Minibinder variants against a bacterial Pleckstrin homology domain

The exposed strands of a folded domain pose a mixed chemical problem: a binder has to cover hydrophobic side chains while accommodating the charged and polar groups between them, which give up water only at a cost. Here a 94-residue helical minibinder faced such a surface on a bacterial Pleckstrin homology domain-containing protein from Planococcaceae.

Target sequence: MDHLKLLSSITYIDTERSIEAGEMKVVETERNIDLYKDTLITPGTQFHVENVWDISYKSFSSEARLLYLHTHRGVLTYMIYTDPDKFVKTFKKLKNENY

Starting binder sequence: MSPVEELYKDIIEEMKAMSKKNAKELMKIIVKQLKESKTGFEFVDKALDAIEILVKKTKSKKDKKLLLYVILLLAKYEEEIAKNFSEFKSLFMQ

Computed backbone of the complex, before any changes:
């Protein structure tokens, strides 16, 4: 029940490149990382929140930022163009509630 | 094909798509940090900061996007670079 309620979502840019007729094509698609009470869902996988140890980010002078999910399987990295603060704070509040 | 060979080819394709000036600057950054770093983790940490400086001074929106994509590639594949640092370094040092 609570695990079905979306607590926060962040949009990342999934970049796919291809070479068509000798020319580089870069296609950018918006995708979401969705946080629920017990689960963090990405397009490629999902994690129990227990297995996401931290979420951090690195900001650049441009509007781009790197978002890092520190998981039991390693670090997953995403390019984001929105402010991650609400998403990160929601996650950290959730981790504190589960301790 | 090894994951770092594929990564190298991806970075080279981004360089081909950007201006000659920025491609040259990016290559200089990568080679410098490869030479100065003892580990792939150190390389990625330093390279991201150095490439961001190039992003900051670049006016072209296209080139900014391509440089940011290189940053993403290095960050995403940090563990593979660290695991295969000697091979990764040799691809750029030819």
């Amino acid at each position: 029940m609570d695990h079905l309620k979306l607590l926060s979502s962040i949009t990342y840019i999934d970049t796919e490149r291809s070479i068509e007729a000798g020319e580089m094509k870069v296609v950018e698609t918006e995708r979401n990382i969705d946080l629920y009470k017990d689960t963090l869902i990405t397009p490629g996988t999902q994690f129990h929140v227990e297995n996401v140890w931290d979420i951090s980010y690195k900001s650049f002078s441009s509007e781009a930022r790197l978002l890092y999910l520190h998981t039991h399987r390693g670090v997953l990295t995403y390019m984001i163009y929105t402010d991650p603060d609400k998403f990160v704070k929601t996650f950290k509040k959730l981790k504190n509630e589960n301790y | 094909m090894s994951p770092v060979e594929e990564l190298y080819k991806d970075i080279i394709e981004e360089m081909k798509a950007m201006s000659k000036k920025n491609a040259k600057e990016l290559m200089k950054i990568i080679v410098k940090q490869l030479k100065e770093s003892k580990t792939g983790f150190e390389f990625v940490d330093k390279a991201l900061d150095a490439i961001e400086i190039l992003v900051k001074k670049t006016k072209s929106k296209k080139d900014k996007k391509l440089l940011l994509y290189v940053i993403l590639l290095l960050a995403k594949y940090e563990e593979e670079i660290a695991k295969n640092f000697s091979e990764f370094k040799s691809l750029f040092m030819q």

All structures were computational predictions, and every outcome was calculated from the modelled interface rather than measured. Each round mutated the parent sequence, meaning the best design up to that point, and was compared with it.

In round 1, L68->A/A75->L was predicted to bind far worse. On binder helix 4, L68 had rested against target A64, while A75 had only grazed target L66, Y68 and T77. The variant could not be placed reliably, so lost packing at position 68 and crowding at position 75 both remained possible causes.

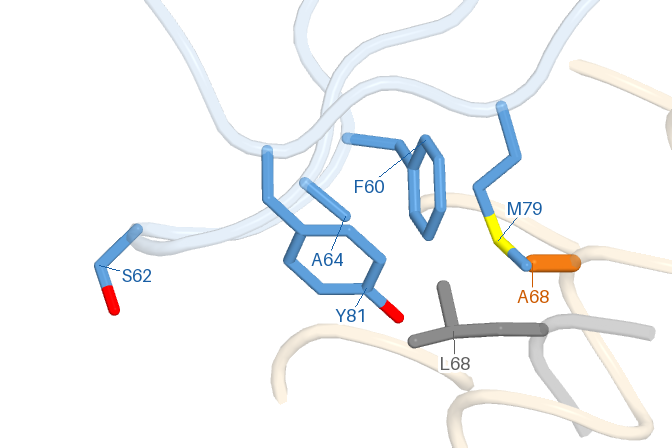
L68->A beside target F60, S62, A64, M79 and Y81, with the old side chain in gray, the new one in orange and target residues in blue. Only one of the repeated predictions is pictured each time, with dashes for its possible hydrogen bonds; the text follows the consensus of the predictions, so the two can differ.

Round 2 tried K65->H, which ranked lower. K65, on binder helix 4, had formed a salt bridge with target E28. Histidine is shorter and mostly uncharged at neutral pH, so it probably could not sustain that pairing, although the model was too uncertain to show this.

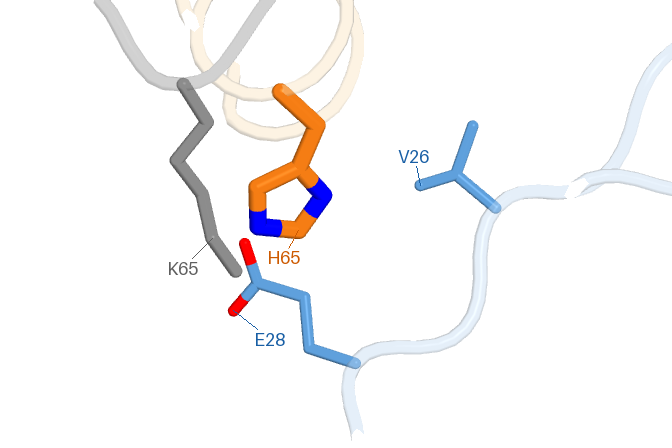
K65->H beside target V26 and E28.

With K9->A/E52->V in round 3, the modelled interaction got much weaker. Binder K9 had no consistent partner, but E52 on helix 3 had lain against target F60 and hydrogen-bonded to S61 in the adjoining target loop. Valine has no polar side-chain group, making it the likelier cause, but the mutations were not separated and no dependable binding arrangement emerged.

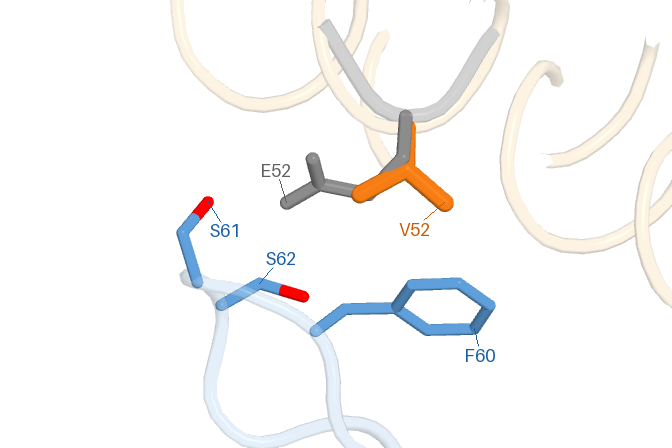
E52->V near target F60, S61 and S62, with the variant laid onto the parent's pose.

In round 4, E52->D ranked far higher and became the parent sequence. The aspartate kept the contact with target F60 and the hydrogen bond to S61, and also bonded to the S61 backbone. Being one methylene shorter, it apparently held the same charge at a better distance from the loop, with less flexibility to lose on binding.

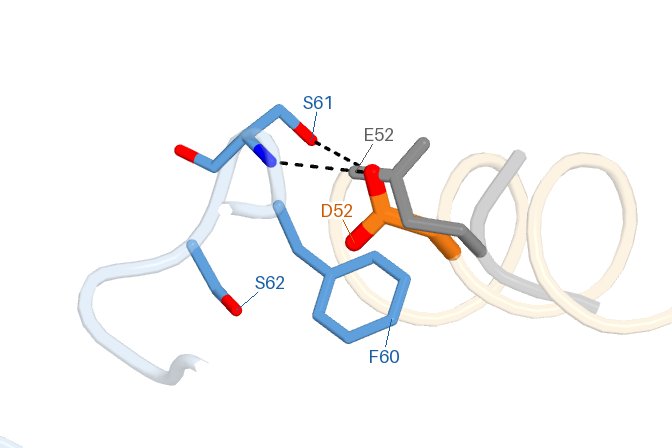
E52->D beside target F60, S61 and S62.

Round 5 introduced L48->Q, which left the ranking about the same and was not kept. On binder helix 3, the leucine had leaned on target K58 and F60; glutamine stayed against F60 and hydrogen-bonded to K58. Binder D45 and D52 gained polar contacts with target K58 and S62, respectively, but binder L72 lost target Y78 and binder K76 lost target T77. The gains and losses may have cancelled.

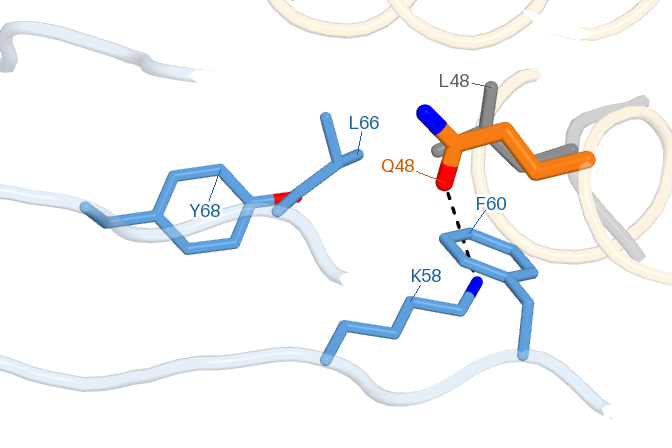
L48->Q among target K58, F60, L66 and Y68.

K65->H/L72->I, in round 6, was predicted to bind much worse. Binder K65 had paired with target E28, and L72 on helix 4 had spanned target T77, Y78 and M79. No trustworthy complex was obtained. The histidine had already been unfavorable alone, and isoleucine, which branches next to the backbone, may have added a poor fit against the strand.

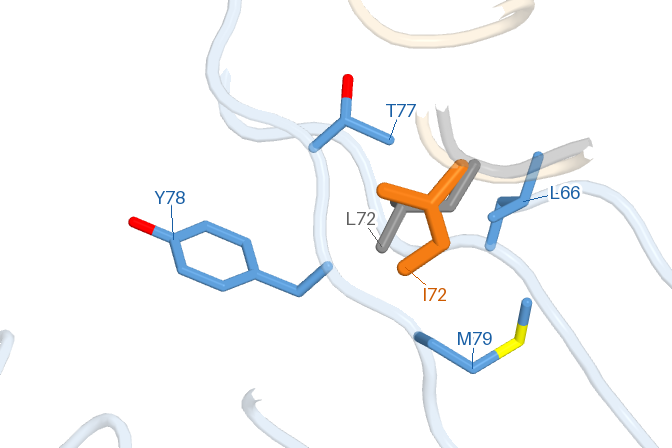
L72->I among target L66, T77, Y78 and M79.

Round 7 combined L48->N/D52->A and ranked far lower. Both new residues still touched target F60, but position 48 lost target K58 and position 52 lost its hydrogen bonding to target S61. A new salt bridge from binder D45 to target K58 did not make up the difference. Merely touching F60 seemed insufficient, though neither mutation could be blamed alone.

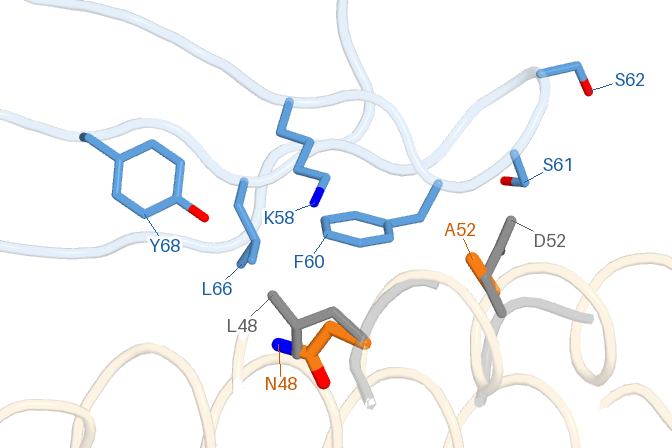
L48->N/D52->A with target K58, F60, S61, S62, L66 and Y68.

In round 8, L66->Q/A75->F made the modelled interaction far weaker. Binder L66 had no regular target contact, whereas binder A75 had sat against the target's L66. The variant's placement was unreliable. As in round 1, a bulky residue at position 75 may have held helix 4 away from the strands, but both cases included a second mutation.

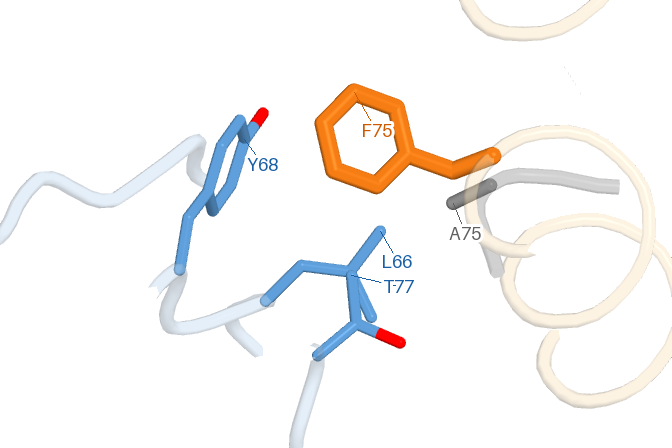
A75->F facing target L66, Y68 and T77.

Round 9 tested D10->E, and predicted binding was essentially unchanged, so the parent sequence stayed. On binder helix 1, D10 had no persistent partner in this parent, while the longer glutamate formed a salt bridge with target R17. Binder D52 also gained a hydrogen bond to target S62. These added contacts did not explain the flat result.

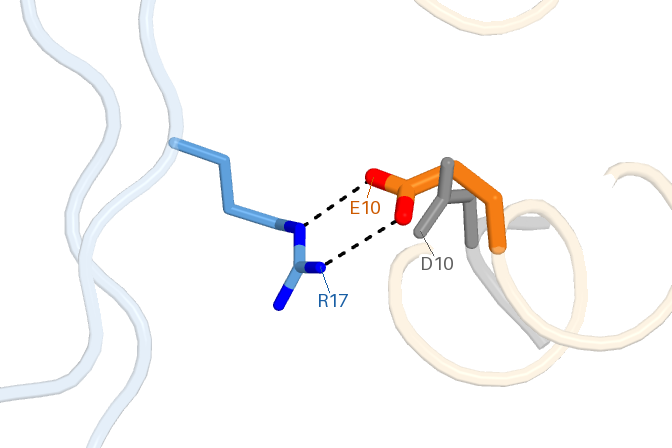
D10->E beside target R17.

D52->T/Y69->Q ranked much lower in round 10. It replaced both the carboxylate bonded to target S61 and the helix 4 aromatic ring that had covered target T15 and R17. Either loss could have mattered, and the prediction offered no credible arrangement in which to inspect the replacements.

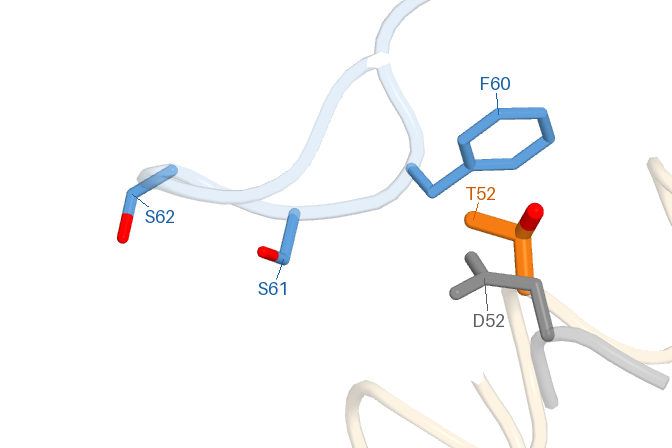
D52->T beside target F60, S61 and S62.

In round 11, L72->S was predicted to bind far worse. Where leucine had covered target T77, Y78 and M79, serine only brushed target L66 and M79, and binder K76 lost contact with target T77. This single mutation suggested that position 72 needed hydrophobic bulk, which a small polar side chain could not supply.

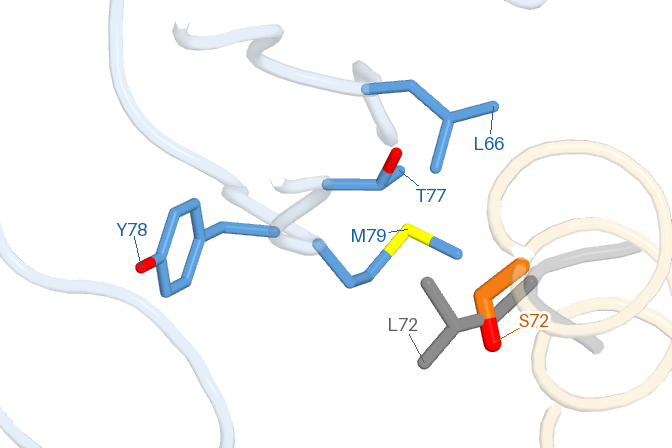
L72->S among target L66, T77, Y78 and M79.

Round 12 paired L48->Q/A75->G, and the modelled interaction got stronger, so both entered the parent sequence. Binder Q48 again hydrogen-bonded to target K58 and stayed against F60. Binder D45 gained a backbone hydrogen bond and a salt bridge with that lysine, and binder K56 met target S61, although binder L68 left target A64. Alanine at position 75 had pressed on target L66, whereas glycine only skimmed target L66, Y68 and T77. Since L48->Q alone had been neutral on the same parent, the glycine appeared to make the difference, alone or in concert with Q48, perhaps by letting helix 4 settle against the strands.

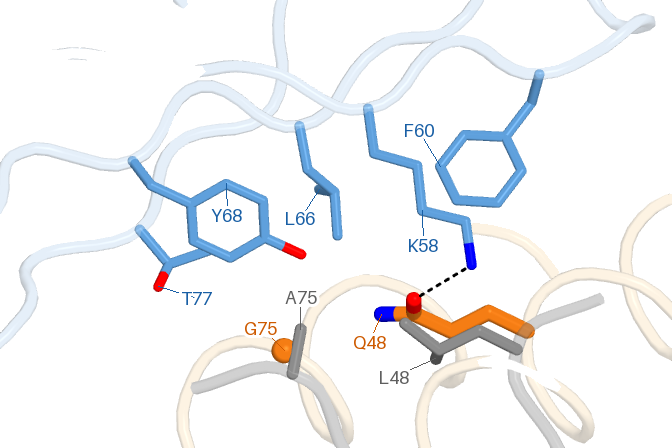
L48->Q/A75->G with target K58, F60, L66, Y68 and T77.

In round 13, K76->E/E79->A ranked far lower. On binder helix 4, glutamate at position 76 touched target T77 as lysine had, while alanine at position 79 lost the contact with target V75. That loss or the charge reversal could have been responsible; the modest change in contacts did not account for so large a drop.

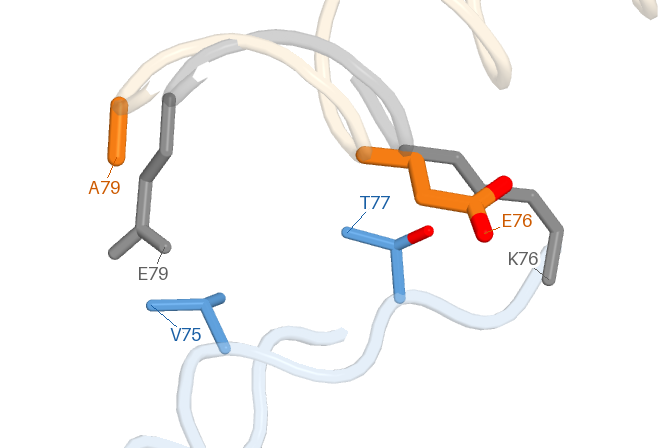
K76->E/E79->A beside target V75 and T77.

D52->R/K56->H, in round 14, greatly weakened the modelled interaction. Both original residues had engaged target S61, binder D52 through hydrogen bonds and K56 through packing. The variant found no convincing position on the target. A long, positive arginine plausibly suited this loop poorly, though the histidine's share was unknown.

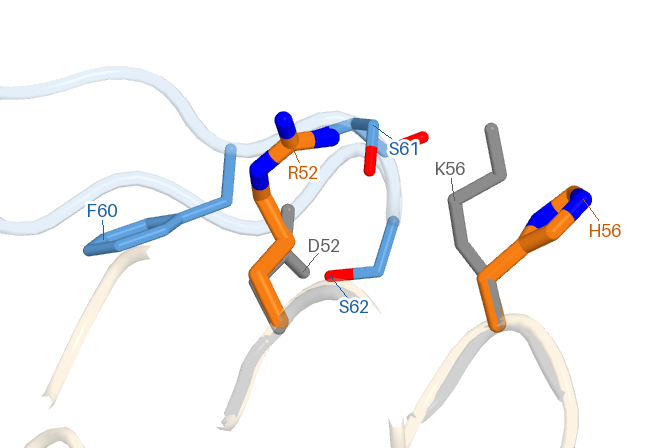
D52->R/K56->H near target F60, S61 and S62, with the variant laid onto the parent's pose.

Round 15 brought D10->E/E14->V, which was predicted to bind better and was carried forward. In the parent, binder D10 and E14 had both formed salt bridges with target R17. Afterwards E10 paired with the arginine and lay along it, while V14 met target M24. Binder Y69 exchanged target R17 for V26, binder D52 and K56 gained contacts with target S62, and binder L72 lost target L66. Helix 1 seemed to profit from dividing the work, with an acid for the arginine and a hydrophobic residue for the methionine. D10->E alone had been neutral, but on an earlier parent, so valine's contribution was not isolated.

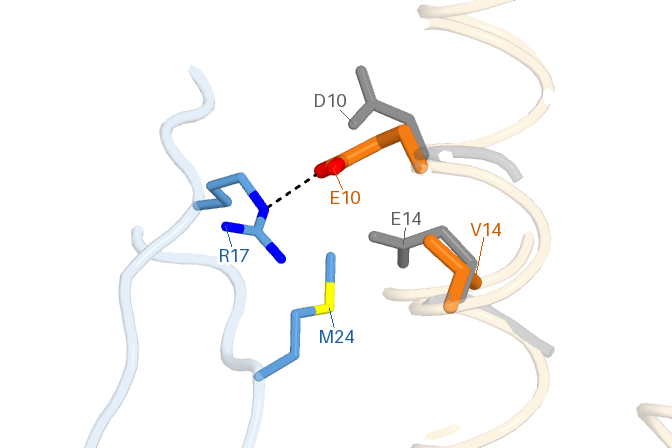
D10->E/E14->V beside target R17 and M24.

In round 16, D45->E/L66->Y ranked lower. Binder position 45 kept its backbone hydrogen bond to target K58 but lost the salt bridge, and binder K56 parted from target S62. The new tyrosine lay against target M24 and V26, which leucine had scarcely reached, and hydrogen-bonded to the M24 backbone. The losses on helix 3 may have outweighed those gains, or the large ring may have carried its own cost.

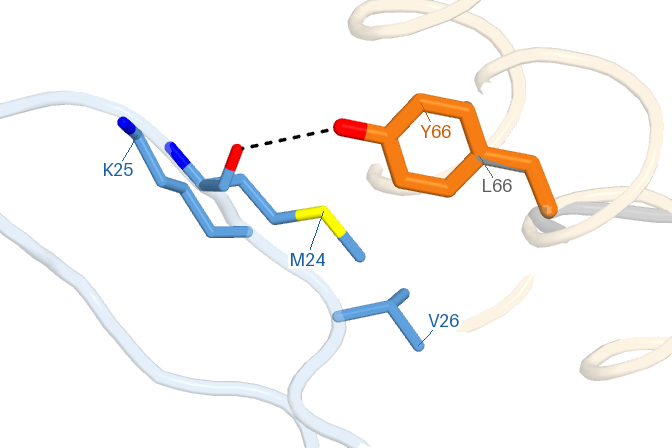
Binder L66->Y beside target M24, K25 and V26.

Round 17 tested D52->Y, and the modelled interaction got weaker. The ring contacted target F60 and A64 but reproduced none of aspartate's hydrogen bonds to target S61 and S62. Binder K56 also lost both serines, and the salt bridge between binder K65 and target E28 disappeared. Extra packing apparently could not replace the polar fit to the loop.

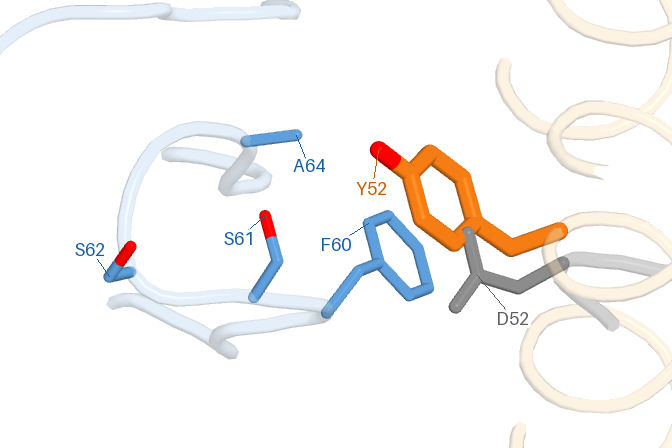
D52->Y beside target F60, S61, S62 and A64.

With D52->L/Y69->M in round 18, the design was predicted to bind far worse. Leucine touched target F60 and L66 without bonding to the loop. Methionine reached target T15, E16, R17 and V26, where tyrosine had covered T15, M24 and V26. The binder shifted, bringing its K56 and L68 onto target F60 and breaking the polar links from its D45 and Q48 to target K58. New nonpolar contacts again seemed a poor trade, though the two mutations could not be disentangled.

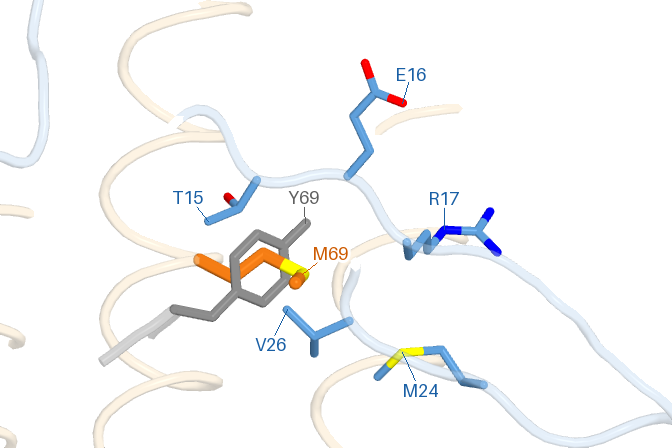
Y69->M among target T15, E16, R17, M24 and V26.

In round 19, E13->N ranked about level with the parent and was not retained. Both side chains, on binder helix 1, made only glancing contact with target R17 and M24, consistent with a position at the margin of the interface.

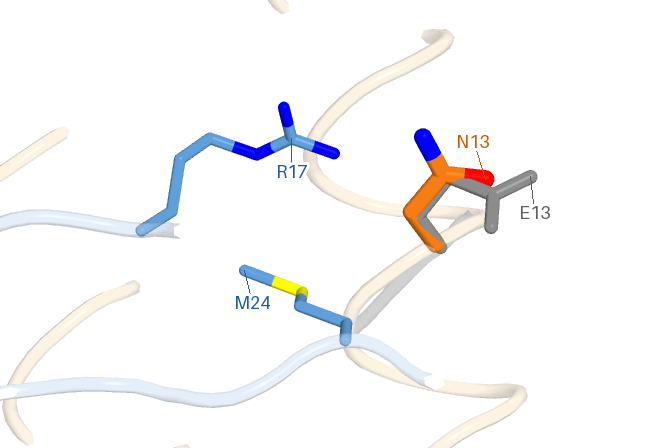
E13->N near target R17 and M24.

The best design overall was the one from round 15. It carried D10->E/E14->V/L48->Q/E52->D/A75->G relative to the start, was predicted to bind far better, and had a confidently modelled interface.

Final binder sequence: MSPVEELYKEIIEVMKAMSKKNAKELMKIIVKQLKESKTGFEFVDKAQDAIDILVKKTKSKKDKKLLLYVILLLGKYEEEIAKNFSEFKSLFMQ

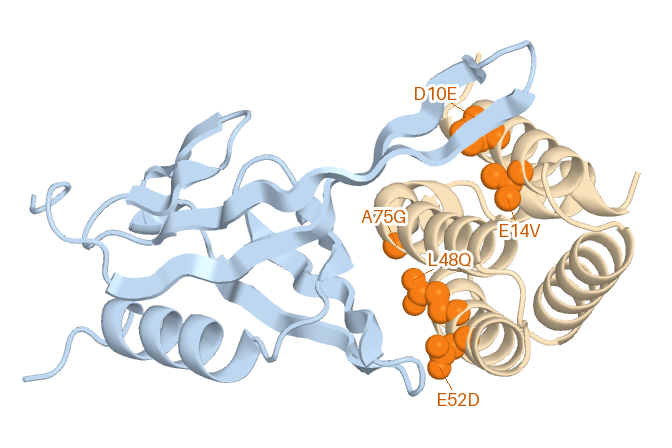
The whole final complex, with the target in pale blue, the binder in pale orange and side chains that differ from the start as orange spheres.

Taken together, the predictions favored hydrophobic cover over the target's strands, flanked by well-placed polar groups. The clearest preferences were aspartate at binder position 52, against target F60 and bonded to the S61 and S62 loop, and leucine at position 72, over target T77, Y78 and M79. Lysine was preferred to histidine at position 65, opposite target E28. With less certainty, because the mutations came in pairs, the models favored glycine at 75, glutamate at 10 for target R17, valine at 14 for target M24, and tyrosine at 69 over target T15, M24 and V26. The best design also surrounded target K58 with binder D45, Q48 and D49, set binder I71 against target F60 and L66, and kept binder K76 and E79 beside target T77 and V75.

The predictions argued against a longer acid or an aromatic ring at position 52 and a small polar residue at 72. Variants that included an aliphatic, threonine or positive residue at 52, a bulky residue at 75, or the joint replacement of binder K76 and E79 also ranked far lower. Added contacts did not by themselves improve predicted binding, least of all when they came at the expense of the polar links to target K58 and the serine loop.